# Side-chain replacements in a minibinder against ribosomal protein uL24

The target was the archaeal large ribosomal subunit protein uL24.

Target sequence: MKSKKPKKQRKSQAKKPLHQRKRLVSAHLSKELMESLKRRSIPVRKGDSVKIMRGSFKGKSGKVVKVDLRKASVYIEKITRKKTDGSEVLVPINASNLLVTALDKSDERRLKGTR

Starting binder sequence: SSADEEFMYYVMELYQEGGPSEPKEIVEKIKYAAKTYPLSKKMRKMVKELIEKYEKDPENFWEFLYNFIMEYLEEEDQ

Backbone model:
Amino acid sequence: MKSKKPKKQRKSQAKKPLHQRKRLVSAHLSKELMESLKRRSIPVRKGDSVKIMRGSFKGKSGKVVKVDLRKASVYIEKITRKKTDGSEVLVPINASNLLVTALDKSDERRLKGTR
Amino acid sequence: SSADEEFMYYVMELYQEGGPSEPKEIVEKIKYAAKTYPLSKKMRKMVKELIEKYEKDPENFWEFLYNFIMEYLEEEDQ
Repeated sequence: MKSKKPKKQRKSQAKKPLHQRKRLVSAHLSKELMESLKRRSIPVRKGDSVKIMRGSFKGKSGKVVKVDLRKASVYIEKITRKKTDGSEVLVPINASNLLVTALDKSDERRLKGTR
Repeated sequence: SSADEEFMYYVMELYQEGGPSEPKEIVEKIKYAAKTYPLSKKMRKMVKELIEKYEKDPENFWEFLYNFIMEYLEEEDQ
């Protein structure tokens, strides 16, 4: 139960800053896409349409404009917050909170040959 | 190898952020990076095969790239 031992990460947590195994950022597919592609999830790419399933933006949808491998997060069109200088910046949304509802049309074959 | 890991991280970024770039542009970036990093012989062979698949069937490049990445990642899971 040592979940509260954040210090000593320099030594006891021996893993690199990206100590989780590197993985593509994936999100679950909608029911329709799961049936079509015979998969539960897919690596998210710019241009995919997603729906936010949890958090402050739950229920909102948009196209992916950027993916952040380090945070396992996705930036979605129009999903923003204001900075202290008044400008708007895109909010990173954790991929575990997303549902992919449509693939980019030009890229819909990226998982061809599924079984 | 450390060079293989750095290269593959770059390739994974290209795959997920490549939406605004055409496959041709991504392939050129991969070719350039492959010459820059001192890749292992195994990785060089894998890259060569990826490029050959692209040249024979450009429309399926993203599938080839996905499979290329997944092959590497599954080896790291061992």

All structures and binding outcomes here were computed predictions, not measurements.

## Step 1: E13P/N60K

The binder replacements E13P/N60K were predicted to weaken binding relative to the starting design. Glu13 had only grazed target Leu69, and Asn60 target Arg109 and Lys112. The variant could not be placed reliably on the target. Proline may have disturbed helix 1, or lysine been repelled by its basic neighbours.

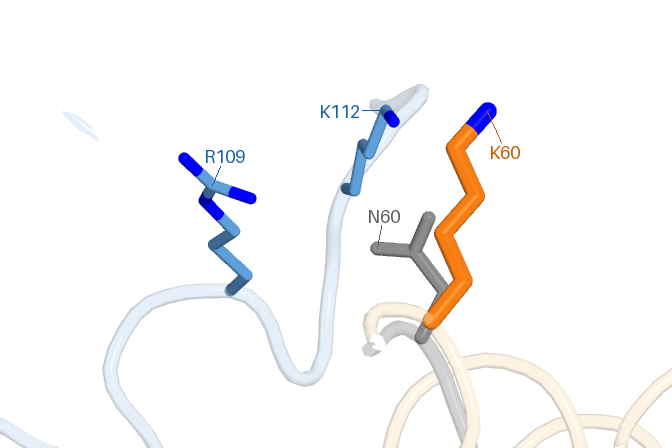
N60K overlaid on the earlier pose, with the old side chain gray, the new one orange, and target Arg109 and Lys112 blue. Here and below, any dashes link polar atoms that lie close in one sampled model; the description keeps to bonds found in a majority of the models.

## Step 2: Y9M/P20E

Y9M/P20E left predicted binding about the same and was not kept. In helix 1, Met9 lay against target Lys22 and Arg70, as tyrosine had, and also reached Leu69. In the following loop, replacing Pro20 cost only a marginal contact with target Lys46.

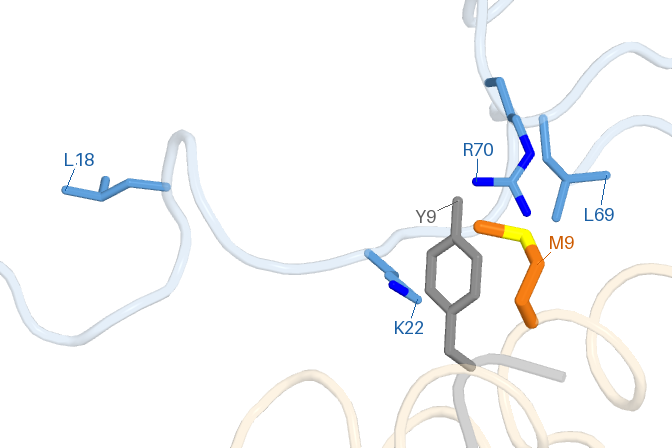
Y9M beside target Leu18, Lys22, Leu69 and Arg70.

## Step 3: Y9W/P20D

With Y9W/P20D, the modelled interaction was essentially unchanged, so the starting design remained the running best. Trp9 preserved the packing against target Lys22 and Arg70. Binder Asp20 and Glu13 gained salt bridges to target Lys46 and Arg70, respectively, perhaps offset by losses elsewhere, including binder Asp77's bridge to target Arg23.

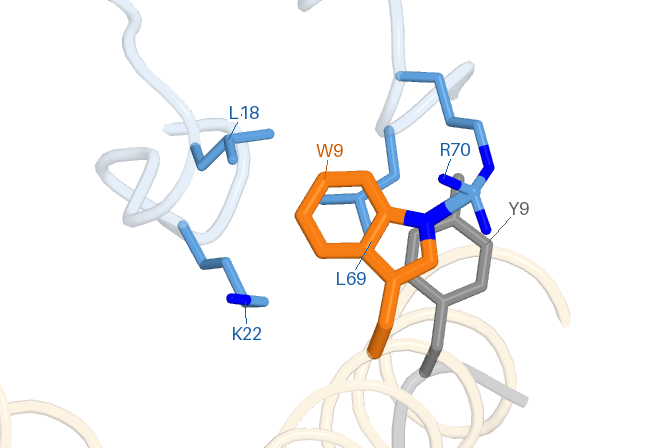
Y9W beside target Leu18, Lys22, Leu69 and Arg70.

## Step 4: G18W/P20E

The loop replacements G18W/P20E were predicted to diminish binding. Gly18 and Pro20 had brushed target Arg45 and Lys46, and the variant had no dependable pose. Since P20E had been tolerated in step 2, suspicion fell on tryptophan, which cannot readily adopt all the backbone conformations open to glycine.

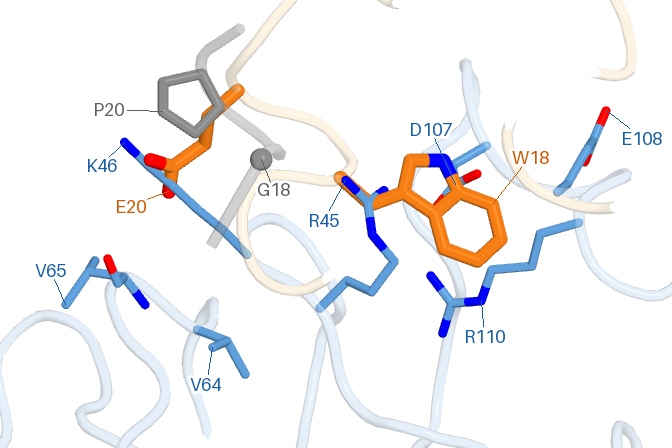
G18W/P20E overlaid on the earlier pose, near target Arg45, Lys46 and Asp107.

## Step 5: Y9M/E17N

Y9M/E17N was predicted to boost binding greatly, and became the running best. At the end of helix 1, Glu17 had scarcely reached target Val67, whereas Asn17 packed against it and hydrogen-bonded to its backbone. Nearby, the binder's Gly18 backbone gained a hydrogen bond to target Arg45, and Pro20 met target Asp104. Met9 retained contact with target Lys22 but not Arg70.

Y9M had appeared without benefit in step 2, making Asn17 the likelier contributor, although it was not tested alone. Its short, neutral amide may have let the helix end settle against the target's strand.

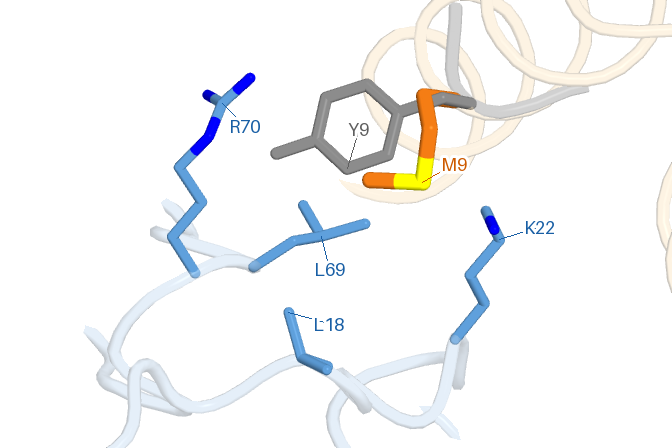
Y9M with target Leu18, Lys22, Leu69 and Arg70.

## Step 6: P20S/Y72W

The modelled interaction got weaker when P20S/Y72W was added to the new running best. Pro20 had rested against target Asp104 and Asp107, but serine made no lasting contact, and the binder's Gly18 hydrogen bond disappeared. Neither side chain at position 72, in helix 4, engaged the target steadily. Proline's rigidity may have become useful once the loop lay against the target.

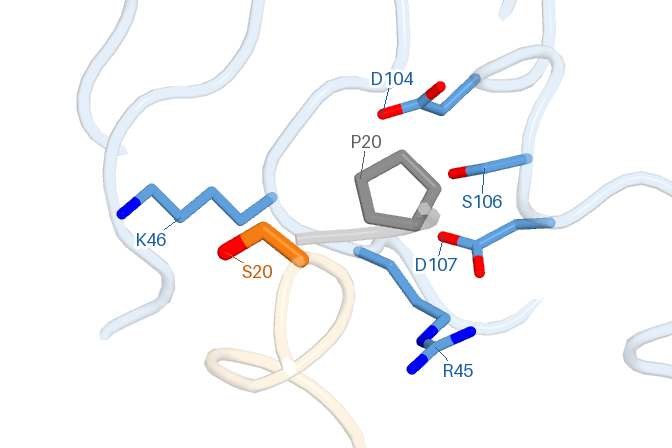
P20S near target Arg45, Asp104, Ser106 and Asp107.

## Step 7: Y66E/L73E

The Y66E/L73E variant was predicted to bind more weakly. Tyr66, in helix 4, had covered target Leu24, Pro43 and Thr114 and hydrogen-bonded to Arg39. Glu66 formed a salt bridge with that arginine but kept only the Pro43 packing. Glu73 made hydrogen bonds to target Arg21 and Leu24, where leucine had made little contact. The new polar contacts apparently could not make up for the lost hydrophobic side chains.

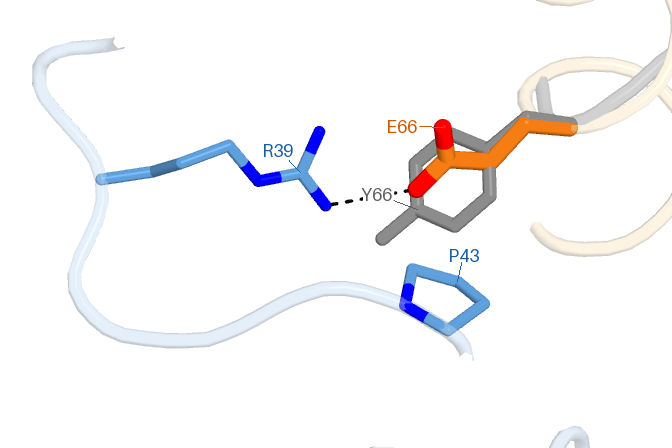
Y66E near target Arg39 and Pro43, with the old binder overlaid on the new pose.

## Step 8: M12L/W62E

M12L/W62E was predicted to weaken binding sharply. Leu12, in helix 1, retained methionine's contacts with target Arg23, Leu24 and Leu69. In helix 4, Trp62 had packed against target Arg45; Glu62 formed a salt bridge with it instead, but sat close to target Asp107. Lost packing and charge repulsion offered a plausible explanation, though a contribution from Leu12 could not be excluded.

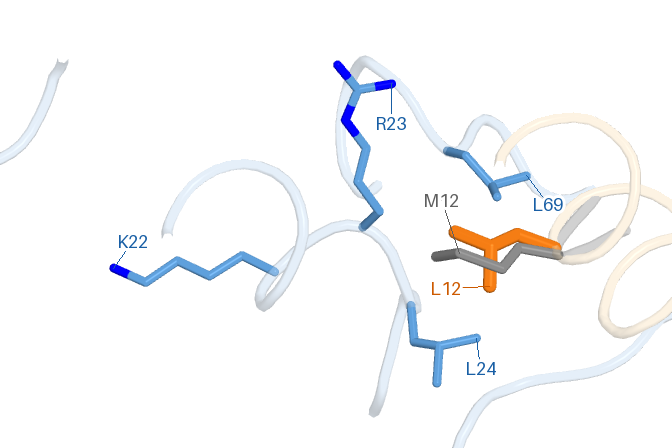
M12L among target Lys22, Arg23, Leu24 and Leu69.

## Step 9: W62V/D77P

W62V/D77P made no appreciable difference to predicted binding and was set aside. Val62 kept the packing against target Arg45 and added Arg110, suggesting that a smaller hydrophobic side chain could serve here. Binder position 77 had no stable target contact before or after.

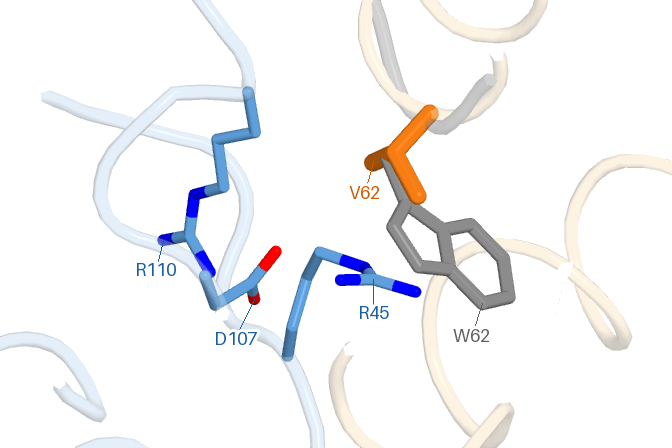
W62V near target Arg45, Asp107 and Arg110.

## Step 10: M9L/N17E

With M9L/N17E, the modelled interaction got much weaker. Met9 had contacted target Lys22 and Asn17 had bonded to the target's Val67 backbone, but the variant gave no trustworthy pose for comparison. Because position 9 had already accepted three different side chains, the return of Glu17 seemed the more probable cause.

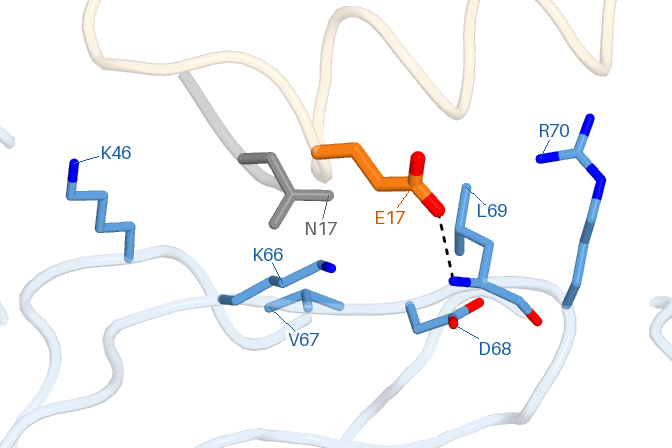
N17E near target Lys46, Lys66, Val67 and Asp68.

## Step 11: E5D/M12Y

The E5D/M12Y variant was predicted to bind about as tightly as the running best, which stayed in place. Shortening Glu5 in helix 1 removed a salt bridge to target Lys22. Tyr12 held on to target Leu24 but lost Arg23 and Leu69. Those lost contacts were apparently dispensable or compensated for.

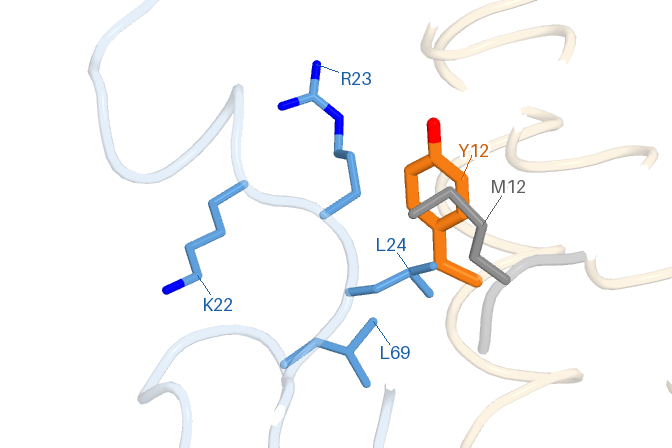
M12Y among target Lys22, Arg23, Leu24 and Leu69.

## Step 12: N17W/N60W

N17W/N60W was predicted to diminish binding greatly. Trp17 still hydrogen-bonded to target Val67 and added packing against Lys66, while Trp60, in a loop, lay against target Lys112. These direct contacts did not explain the decline. The added bulk may have shifted the loop after helix 1, since binder Gly18 lost its bond to target Arg45 and Pro20 left target Asp104.

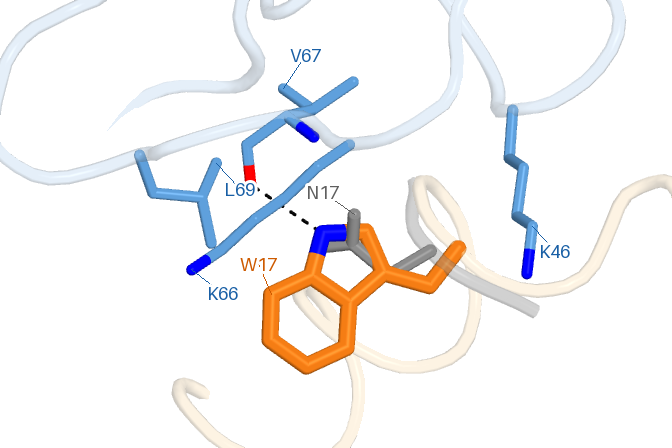
N17W near target Lys46, Lys66, Val67 and Leu69.

## Step 13: Q16N/E76R

Q16N/E76R was predicted to weaken binding. Gln16, in helix 1, had nestled among target Leu24, Val25, Val67 and Leu69, hydrogen-bonding to the backbones of Val25, Val44 and Lys46. Asparagine, one methylene shorter, lost the Val25 bond and all of that packing except Val67, probably for lack of reach. In helix 4, Arg76 gained hydrogen bonds to target Arg21 and Lys22 that glutamate had lacked, but brought its positive charge close to Arg21.

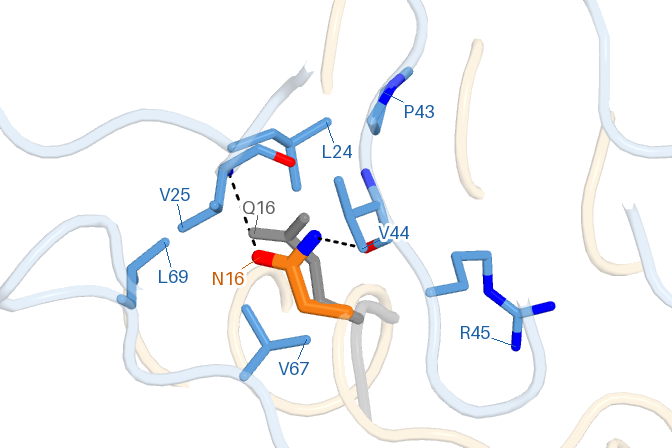
Q16N among target Leu24, Val25, Val44, Val67 and Leu69.

## Step 14: Q16I/E76A

The Q16I/E76A variant was predicted to bind far more weakly, and no credible pose emerged. Glu76 had made no persistent target contact, so the loss of Gln16 was the likelier cause. Branched, nonpolar isoleucine has no amide with which to bond to the target backbone at Val25 and Val44.

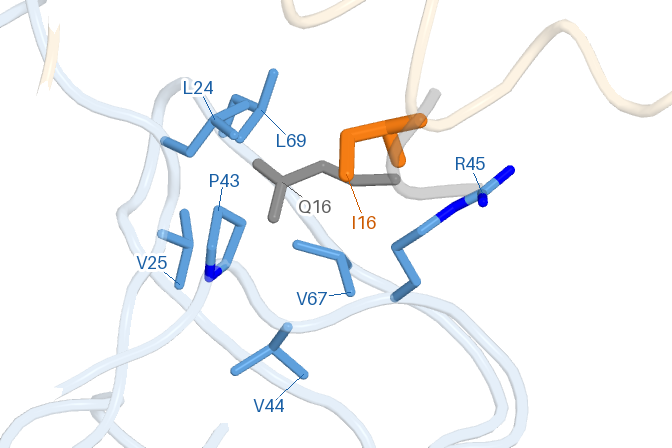
Q16I among target Leu24, Val25, Val44, Val67 and Leu69.

## Step 15: G19S/E63D

G19S/E63D was predicted to strengthen binding, and became the running best. In helix 4, Glu63 had contacted target Arg110 and bonded to the backbone of Gly113. Asp63 bonded instead to the backbone of target Leu111 and packed against Arg110, Leu111 and Thr114, suggesting that the shorter side chain fitted this target loop better.

Gly19 had skimmed target Arg45, and Ser19 made no sustained contact. It could still have acted indirectly, as binder Tyr15 and Pro20 gained contacts with target Pro43 and Ser106, respectively.

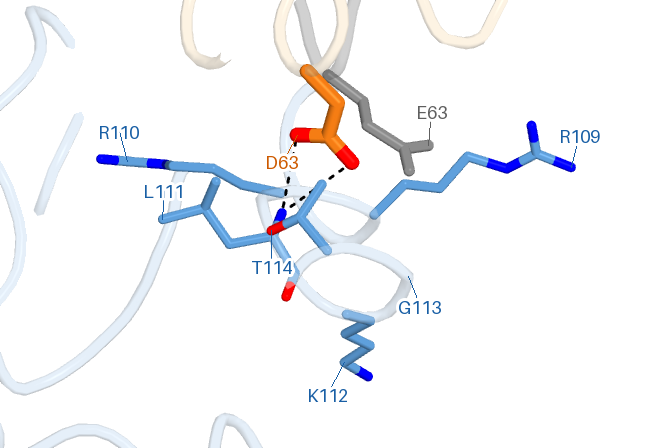
E63D beside the target loop from Arg109 to Thr114.

## Step 16: G18Y/P20A

The modelled interaction got weaker with G18Y/P20A. Tyr18 preserved the backbone bond to target Arg45, but Ala20 reached only target Asp107, losing Asp104 and Ser106. Farther away, binder Met12 lost target Arg23 and Leu69, and Asp63 lost target Arg110, as though the altered loop had changed how the binder sat.

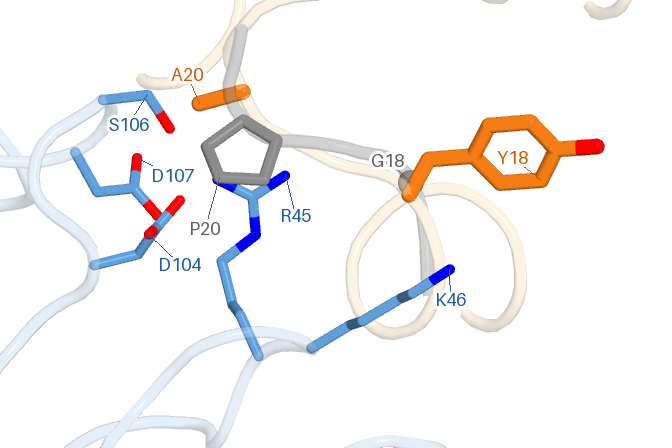
G18Y/P20A near target Arg45, Lys46, Asp104, Ser106 and Asp107.

## Step 17: G18Y/F64D

G18Y/F64D was predicted to diminish binding. Tyr18 again kept its bond to target Arg45, and the same binder Met12 and Asp63 contacts vanished, pointing to the shared replacement. Position 64 had no regular target contact in either form, although aspartate could have destabilized helix 4.

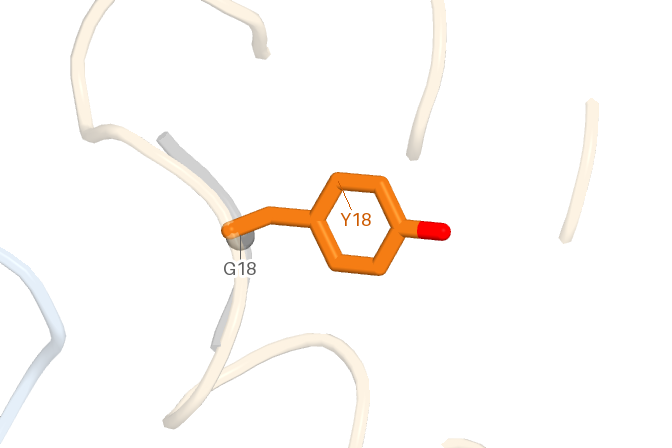
G18Y, with no target residue close enough to be drawn.

## What the predictions favored

The best design came from step 15 and carried Y9M/E17N/G19S/E63D. It was predicted to bind far more tightly than the starting design, with a confidently modelled interface.

Final binder sequence: SSADEEFMMYVMELYQNGSPSEPKEIVEKIKYAAKTYPLSKKMRKMVKELIEKYEKDPENFWDFLYNFIMEYLEEEDQ

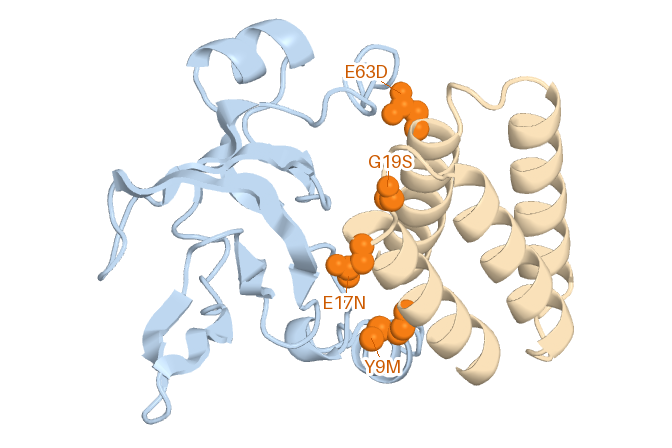
The final complex, with the target pale blue, the binder pale orange and side chains that differ from the start as orange spheres.

The predictions favored polar side chains of suitable length bonding to the target's backbone: binder Gln16 to target Val25 and Val44, Asn17 to target Val67, and Asp63 to target Leu111. Alongside these, binder Met12, Tyr15, Tyr66 and Ile69 packed around target Leu24. Binder position 62 suited a hydrophobic side chain against target Arg45, and the loop fared best with Gly18 and Pro20. Position 9 was permissive, accepting methionine or an aromatic ring.

Because replacements came in pairs, individual effects remained inferences. On that basis, the predictions argued against shortening Gln16 or removing its amide, glutamate or tryptophan at 17, bulky residues at 18, and glutamate in place of the aromatics at 62 and 66. Even on this strongly basic target, new salt bridges did not by themselves bring tighter predicted binding.